# Mutating a nanobody against a Brassica S-protein homolog

The target was an S-protein homolog from Brassica.

Target sequence: MNRLIAFMFISAMFFGLNEACKKNIVMISNQLYSSRGNLLIECSDNKGKFSSNLLSFDASPFIISFSDYRWPKETRWDCTISHGENNKFYYDLQVYHANFQRCGQFRSWIAKDDGIWFTESYEDPAGFVLPWKTRT

Starting nanobody, numbered sequentially along the chain: QVQLVESGGALVQPGGSLRLSCAASGRTSDISFMRWYRQAPGKEREWVAYIDVIRGGTLYEDSVKGRFTISRDDARNTVYLQMNSLKPEDTAVYYCAALLAGETDNELYWGQGTQVTVSS

Co-folded model of the target and the binder:
Amino acid sequence: MNRLIAFMFISAMFFGLNEACKKNIVMISNQLYSSRGNLLIECSDNKGKFSSNLLSFDASPFIISFSDYRWPKETRWDCTISHGENNKFYYDLQVYHANFQRCGQFRSWIAKDDGIWFTESYEDPAGFVLPWKTRT
Amino acid sequence: QVQLVESGGALVQPGGSLRLSCAASGRTSDISFMRWYRQAPGKEREWVAYIDVIRGGTLYEDSVKGRFTISRDDARNTVYLQMNSLKPEDTAVYYCAALLAGETDNELYWGQGTQVTVSS
Repeated sequence: MNRLIAFMFISAMFFGLNEACKKNIVMISNQLYSSRGNLLIECSDNKGKFSSNLLSFDASPFIISFSDYRWPKETRWDCTISHGENNKFYYDLQVYHANFQRCGQFRSWIAKDDGIWFTESYEDPAGFVLPWKTRT
Repeated sequence: QVQLVESGGALVQPGGSLRLSCAASGRTSDISFMRWYRQAPGKEREWVAYIDVIRGGTLYEDSVKGRFTISRDDARNTVYLQMNSLKPEDTAVYYCAALLAGETDNELYWGQGTQVTVSS
């Protein structure tokens, strides 16, 4: 850790600098390059907030912007992500979880033809994490 | 509660450059993302570029990658779109949009738009 960064961190704590807790982001992208189909996204948090979108192949990523609930309450977002004829390909996915309030968190989930890819950073390439399930 | 004003649209020749500005006012501390969209005559509005105003990350639509750059000036609550190597197909009304914290992409705030025309 840079000594200047450590000094600035200590100074901020001592002087009580009041910076608002930066909002968290969950981002869901449609990269179904083979099918070019729509991605159905249905999300809810642990207090009943609900958000859904039918995300076309060329659309910008779907974004959930939020703050964590205050301790002792956890924050959880869960999404069902579906595509294909009659939404036959899907995954029920916990896209975010925090046991205590955190700030500035980033979660990027990418739907590709082979499954779901994930990264926690704009700078890092996403990695494959989950194959699609199929409804019977 | 958030107002967005675009400026900088103009007529330019192919291969030229142009910088658009989007000034935000009102509840600007609640903004999580700033964005550029465009709409060509007879076409649907499409995204161009996103900037995460908190973390600084940027995203670009494929046809503008390497030619367009989104950036911000936090001190002035202003977002810029630098457009280089302009092509006739970049002709459109360019719109600035903002996403506020606690909202999703269904709840964007929009500016009025600024016309960009690329023609010889």

All structures and effects on binding described here were computed by a structure prediction model, and none was measured in a laboratory.

## 1. Position 106

Mutating N to S at position 106, in the binder's CDR3, left predicted binding essentially unchanged. The asparagine had only grazed target S52 and N53, and serine made no lasting contact, so there was probably little to lose. The starting nanobody remained the working design.

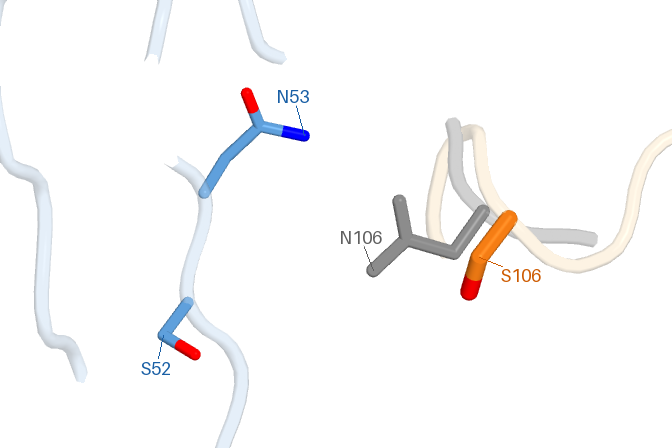
N to S at position 106 beside target S52 and N53, with the old side chain gray, the new one orange and target residues blue. Here and below, any dashes link polar atoms that lie close in one sampled model; the text goes by what most predictions agree on, which may be fewer bonds.

## 2. Position 99

With L to Y at position 99, in CDR3, predicted binding stayed about the same. Leucine had rested against target I63, which tyrosine hardly reached. The pose shifted: binder F33 left target I25 and M27, while binder R35 gained hydrogen bonds to target S60 and the P61 backbone. Gains and losses may have cancelled, and leucine was retained.

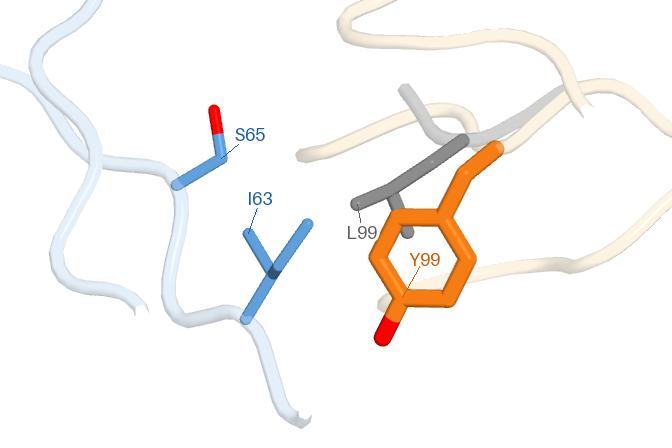
L to Y at position 99, with target I63 and S65.

## 3. Position 102

G to Q at position 102, in CDR3, was expected neither to help nor to hurt appreciably. Glycine had formed a backbone-to-backbone hydrogen bond with target S65, whereas glutamine merely brushed that residue. The bond therefore seemed dispensable here, but the mutation was not kept.

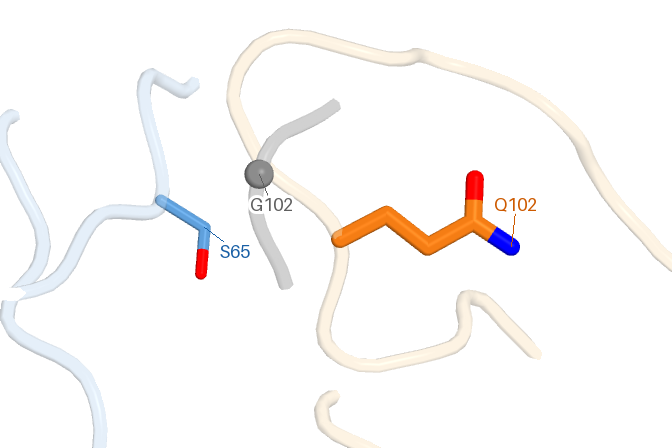
G to Q at position 102, with target S65.

## 4. Position 101

Changing A to K at position 101, in CDR3, reduced predicted binding. Alanine had sat against target K23, and the mutant could not be placed confidently. A long, positive side chain may have been unwelcome beside another lysine, and alanine stayed.

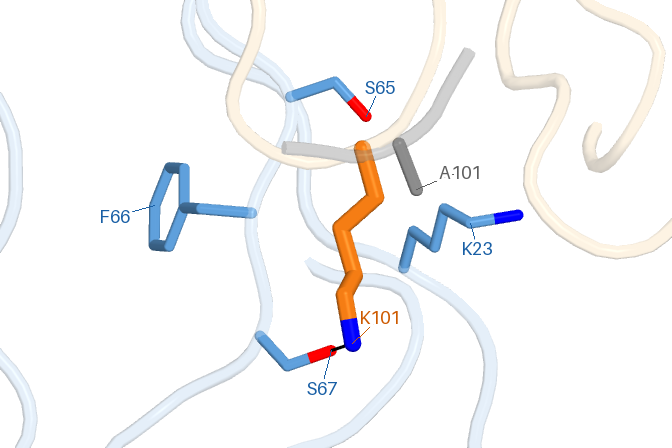
A to K at position 101, with target K23, S65, F66 and S67.

## 5. Position 54

I to P at position 54, in CDR2, had a roughly neutral predicted effect and was not adopted. Isoleucine had lain against target K22 and K23. Proline kept only the K22 contact but added a backbone hydrogen bond to it, apparently an even trade.

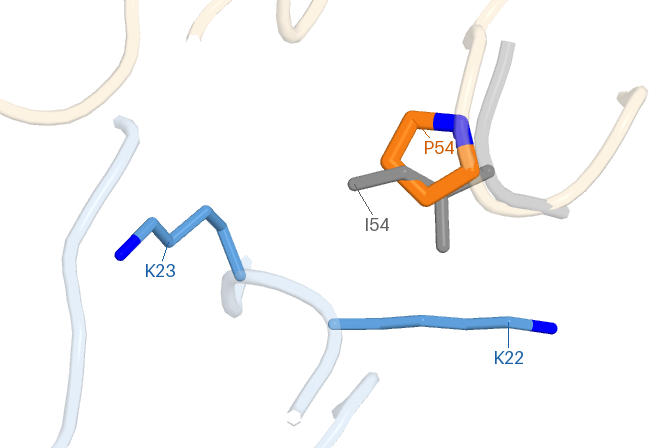
I to P at position 54, with target K22 and K23.

## 6. Positions 52, 104 and 105

This mutant combined D to S at position 52, T to V at position 104 and D to N at position 105. The predicted effect was negative, no reliable pose emerged, and it was discarded. In CDR2, D52 had packed against and hydrogen-bonded to target Y122, while the two CDR3 residues had only skimmed target S51 and I63. That made the loss of D52 a plausible but unproven cause.

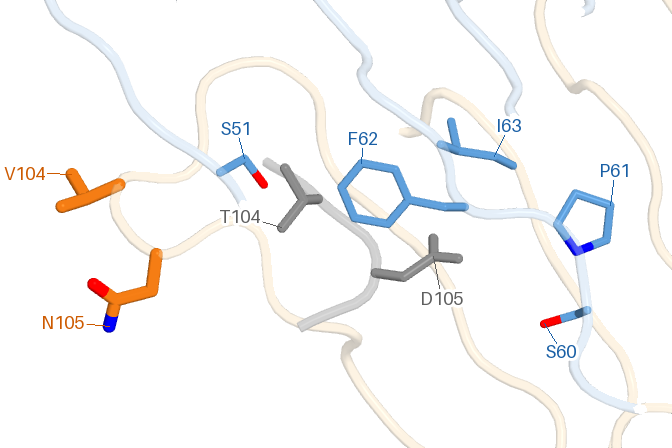
T to V at position 104 and D to N at position 105, overlaid on the earlier pose with target S51 and S60 to I63.

## 7. Positions 33 and 52

Pairing F to W at position 33 with D to A at position 52 greatly reduced predicted binding. F33, in CDR1, had covered the hydrophobic target residues I25, M27 and I63. Tryptophan may have been too bulky there, and alanine could not reproduce the aspartate's bond to target Y122. The mutant had no trustworthy pose, and neither mutation was kept.

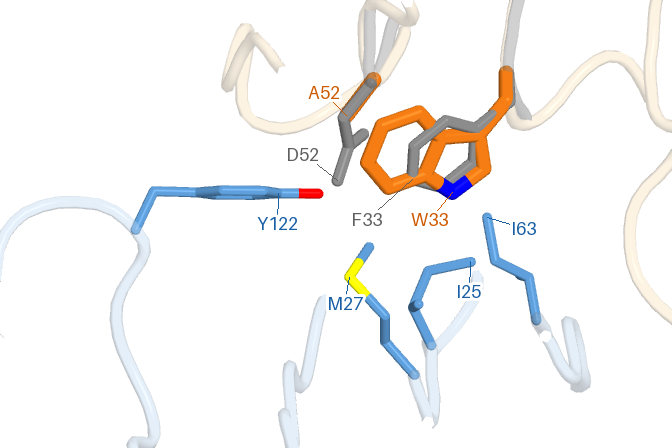
F to W at position 33 and D to A at position 52, overlaid on the earlier pose with target I25, M27, I63 and Y122.

## 8. Positions 33 and 104

Together, F to L at position 33 and T to G at position 104 improved predicted binding, giving a new working design. Leucine retained only target I63 from the hydrophobic patch, and glycine gave up a faint contact with target S51. Meanwhile binder R35 replaced binder Y50 as the partner of target S60 and also bonded to the P61 backbone. A smaller residue at 33 may have allowed this rearrangement, although the pair could not be separated here.

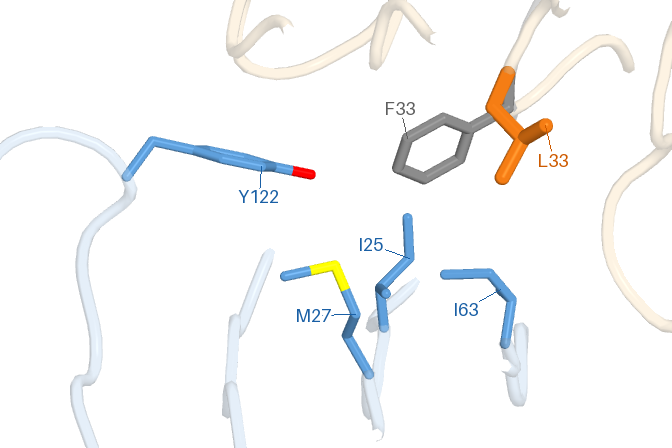
F to L at position 33, with target I25, M27, I63 and Y122.

## 9. Positions 33 and 100

L to F at position 33, with L to I at position 100, made the nanobody less likely to bind, by the model. Phenylalanine regained target I25, but binder R35 lost its bond to the target P61 backbone. Neither residue at CDR3 position 100 held a stable contact, which pointed tentatively to position 33. Both mutations were dropped.

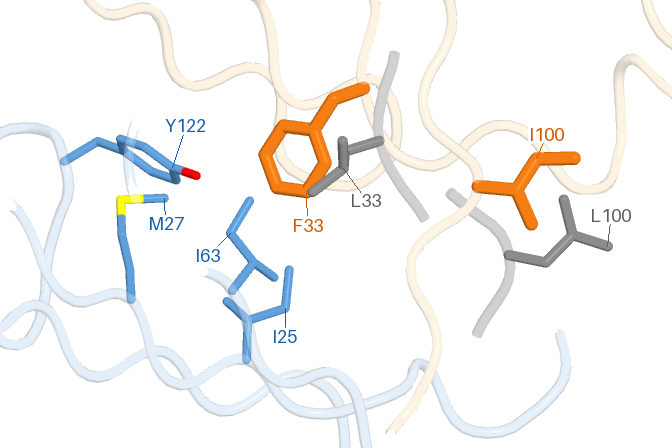
L to F at position 33 and L to I at position 100, with target I25, M27, I63 and Y122.

## 10. Positions 52, 55 and 102

D to F at position 52, R to Y at position 55 and G to I at position 102 were jointly expected to hurt binding severely and were rejected. D52 had bonded to target Y122, while R55, also in CDR2, had bonded to the target backbone at K23 and G104 and lain across I25, F106 and Y122. G102 had scarcely met target S65. Two aromatic rings might have disrupted the CDR2 bonds, but no dependable pose was available to check.

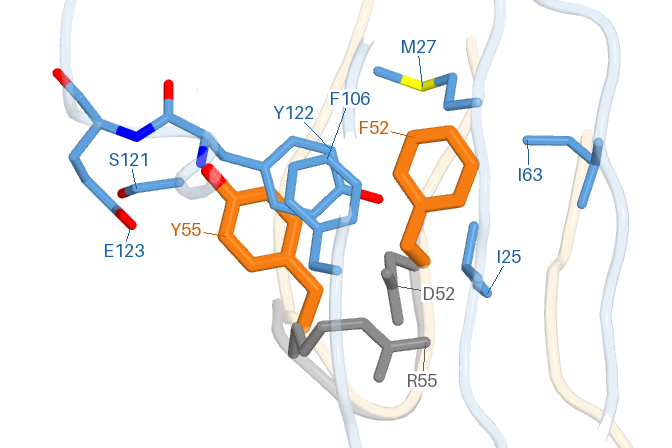
R to Y at position 55 and D to F at position 52, overlaid on the earlier pose with target residues including I25, F106 and Y122.

## 11. Position 59

After L to F at position 59, in CDR2, predicted binding fell sharply. Leucine had fitted against target M27 and P61, whereas the mutant found no convincing placement. Since both side chains are hydrophobic, size or shape was the likelier problem, and leucine stayed.

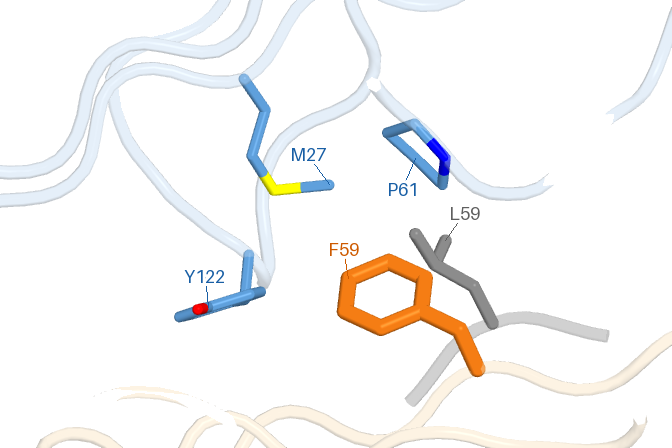
L to F at position 59, with target M27, P61 and Y122.

## 12. Position 35

R to T at position 35, in CDR1, had a negative predicted effect. Arginine had hydrogen-bonded to target S60 and the P61 backbone, and threonine, presumably too short, made no persistent contact. A new bond from binder N106 to the target I63 backbone evidently did not compensate, so the working design stood.

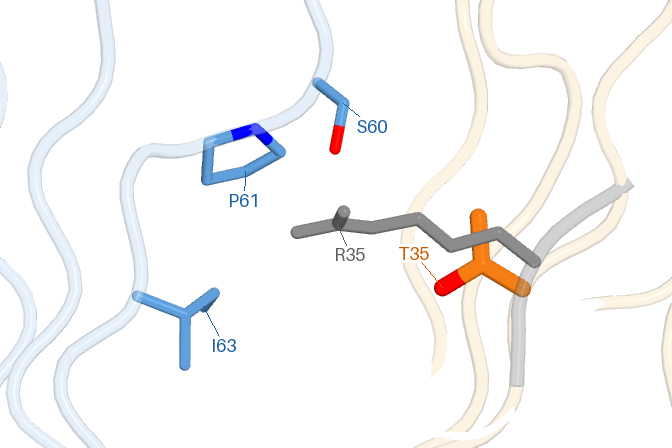
R to T at position 35, with target S60, P61 and I63.

## 13. Positions 35, 54 and 102

A mutant carrying R to K at position 35, I to E at position 54 and G to N at position 102 was more likely to bind, by the model, and became the working design. Lysine held target S60 but lost the P61 bond. Where isoleucine had touched only target K22, glutamate also packed against K23 and bonded to its backbone. Asparagine lightly touched target K23 and S65. An acid beside two lysines offered a reasonable explanation, though its contribution was not isolated.

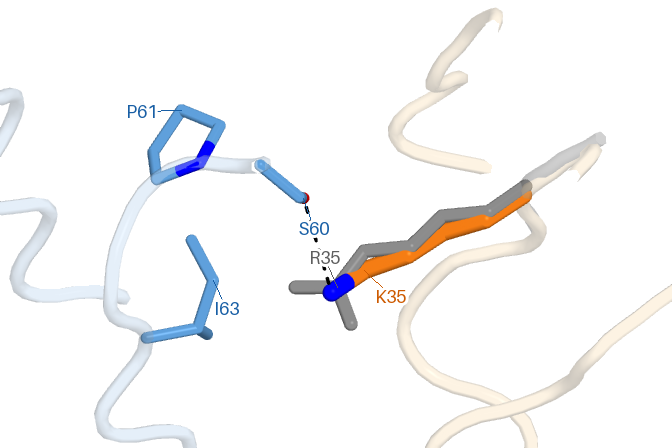
R to K at position 35, with target S60, P61 and I63.

## 14. Position 55

Mutating R to N at position 55 strongly reduced predicted binding. Arginine had bonded to the target K23 backbone and spanned target I25, G104, F106 and Y122; asparagine only grazed G104 and Y122. Binder E54 also lost its bond to target K23. Arginine's reach seemed necessary, and it was retained.

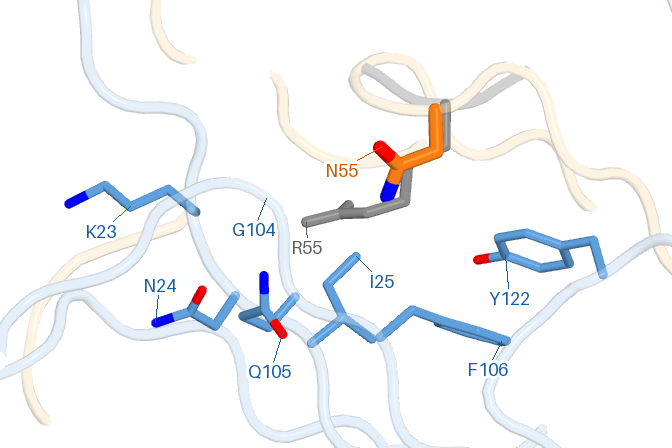
R to N at position 55, with target residues including K23, I25, G104, F106 and Y122.

## 15. Position 52

On its own, D to I at position 52 had a large negative predicted effect and was discarded. The pose became uncertain, and isoleucine's side chain could not supply the hydrogen bond to target Y122. Every mutant lacking D52 had fared worse, consistent with a need for the carboxylate.

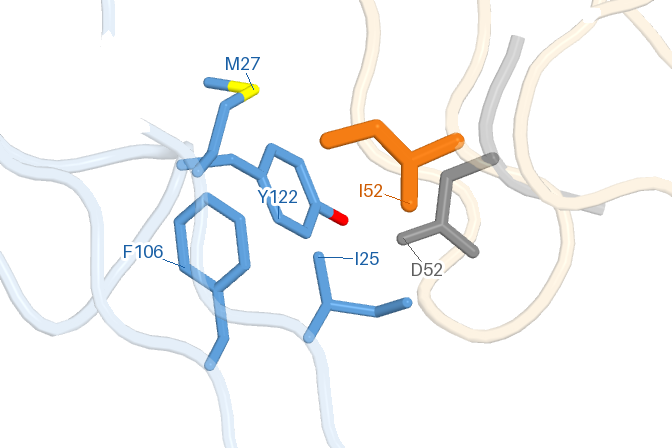
D to I at position 52, with target I25, M27, F106 and Y122.

## 16. Position 35

Reverting K to R at position 35 improved predicted binding and was carried forward. Arginine kept target S60 and recovered the P61 backbone bond, probably because its broad guanidinium group can serve both partners. Binder D105 also settled against target F62 and I63, bonding to the I63 backbone.

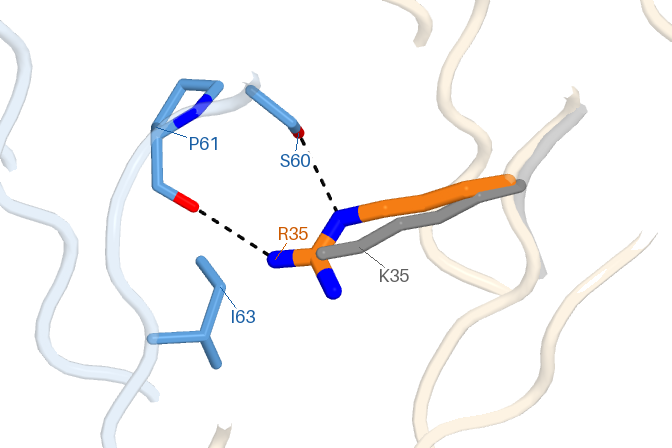
K to R at position 35, with target S60, P61 and I63.

## 17. Position 50

Y to W at position 50, in CDR2, made binding far less likely, by the model. Tyrosine had contacted target I63 and hydrogen-bonded to Y122. Tryptophan spread over target M27, S60, P61 and I63 but lost Y122, while binder R35 lost its bond to target P61. The larger ring may have crowded the arginine, outweighing a new salt bridge between binder E103 and target K49. Tyrosine stayed.

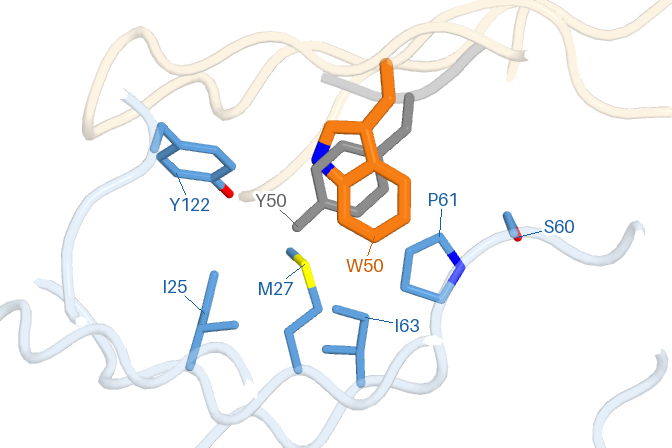
Y to W at position 50, with target I25, M27, S60, P61, I63 and Y122.

## 18. Position 33

Made alone, L to F at position 33 greatly reduced predicted binding and was rejected. Phenylalanine added target I25 and M27 to the I63 contact, but hydrogen bonds were lost from binder S32 to target S65 and from binder R35 to target P61. This isolated leucine's advantage and suggested that the ring's extra packing came at its neighbours' expense.

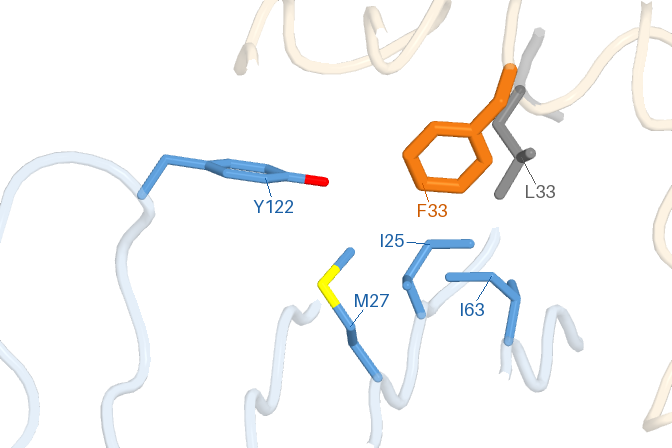
L to F at position 33, with target I25, M27, I63 and Y122.

## What the predictions favored

The best design was mutant 16, with a confidently modelled interface and predicted binding much improved over the start. It carried F to L at position 33, I to E at position 54, G to N at position 102 and T to G at position 104.

Final sequence: QVQLVESGGALVQPGGSLRLSCAASGRTSDISLMRWYRQAPGKEREWVAYIDVERGGTLYEDSVKGRFTISRDDARNTVYLQMNSLKPEDTAVYYCAALLANEGDNELYWGQGTQVTVSS

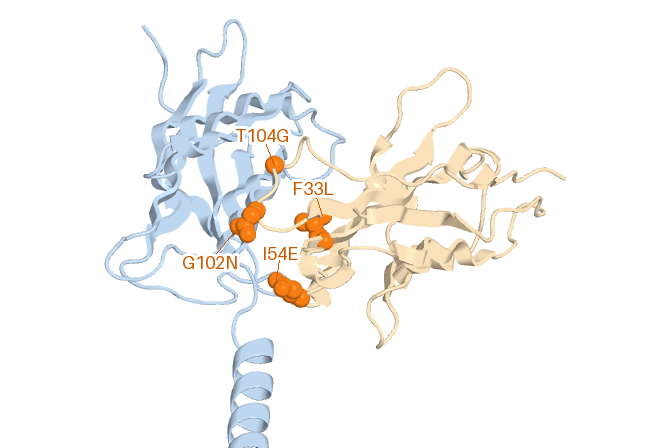
The final complex, with the target pale blue, the binder pale orange and side chains differing from the start as orange spheres.

The predictions favored two long arginines on the binder: R35 reaching target S60 and the P61 backbone, and R55 reaching the target backbone at K23 and G104. Target Y122 was best served by hydrogen bonds from binder D52 and Y50. The hydrophobic surface suited moderately sized side chains, with binder L33 and L99 on target I63 and binder L59 on target M27 and P61. Binder E54 beside target K22 and K23, and binder N102 along the target backbone at S65 and S67, completed the site, though neither was tested alone.

The predictions argued against larger aromatic residues at binder positions 33, 50 and 59, shortening either arginine, replacing D52, or placing lysine at position 101. Extra packing was not favored when it cost the surrounding hydrogen bonds.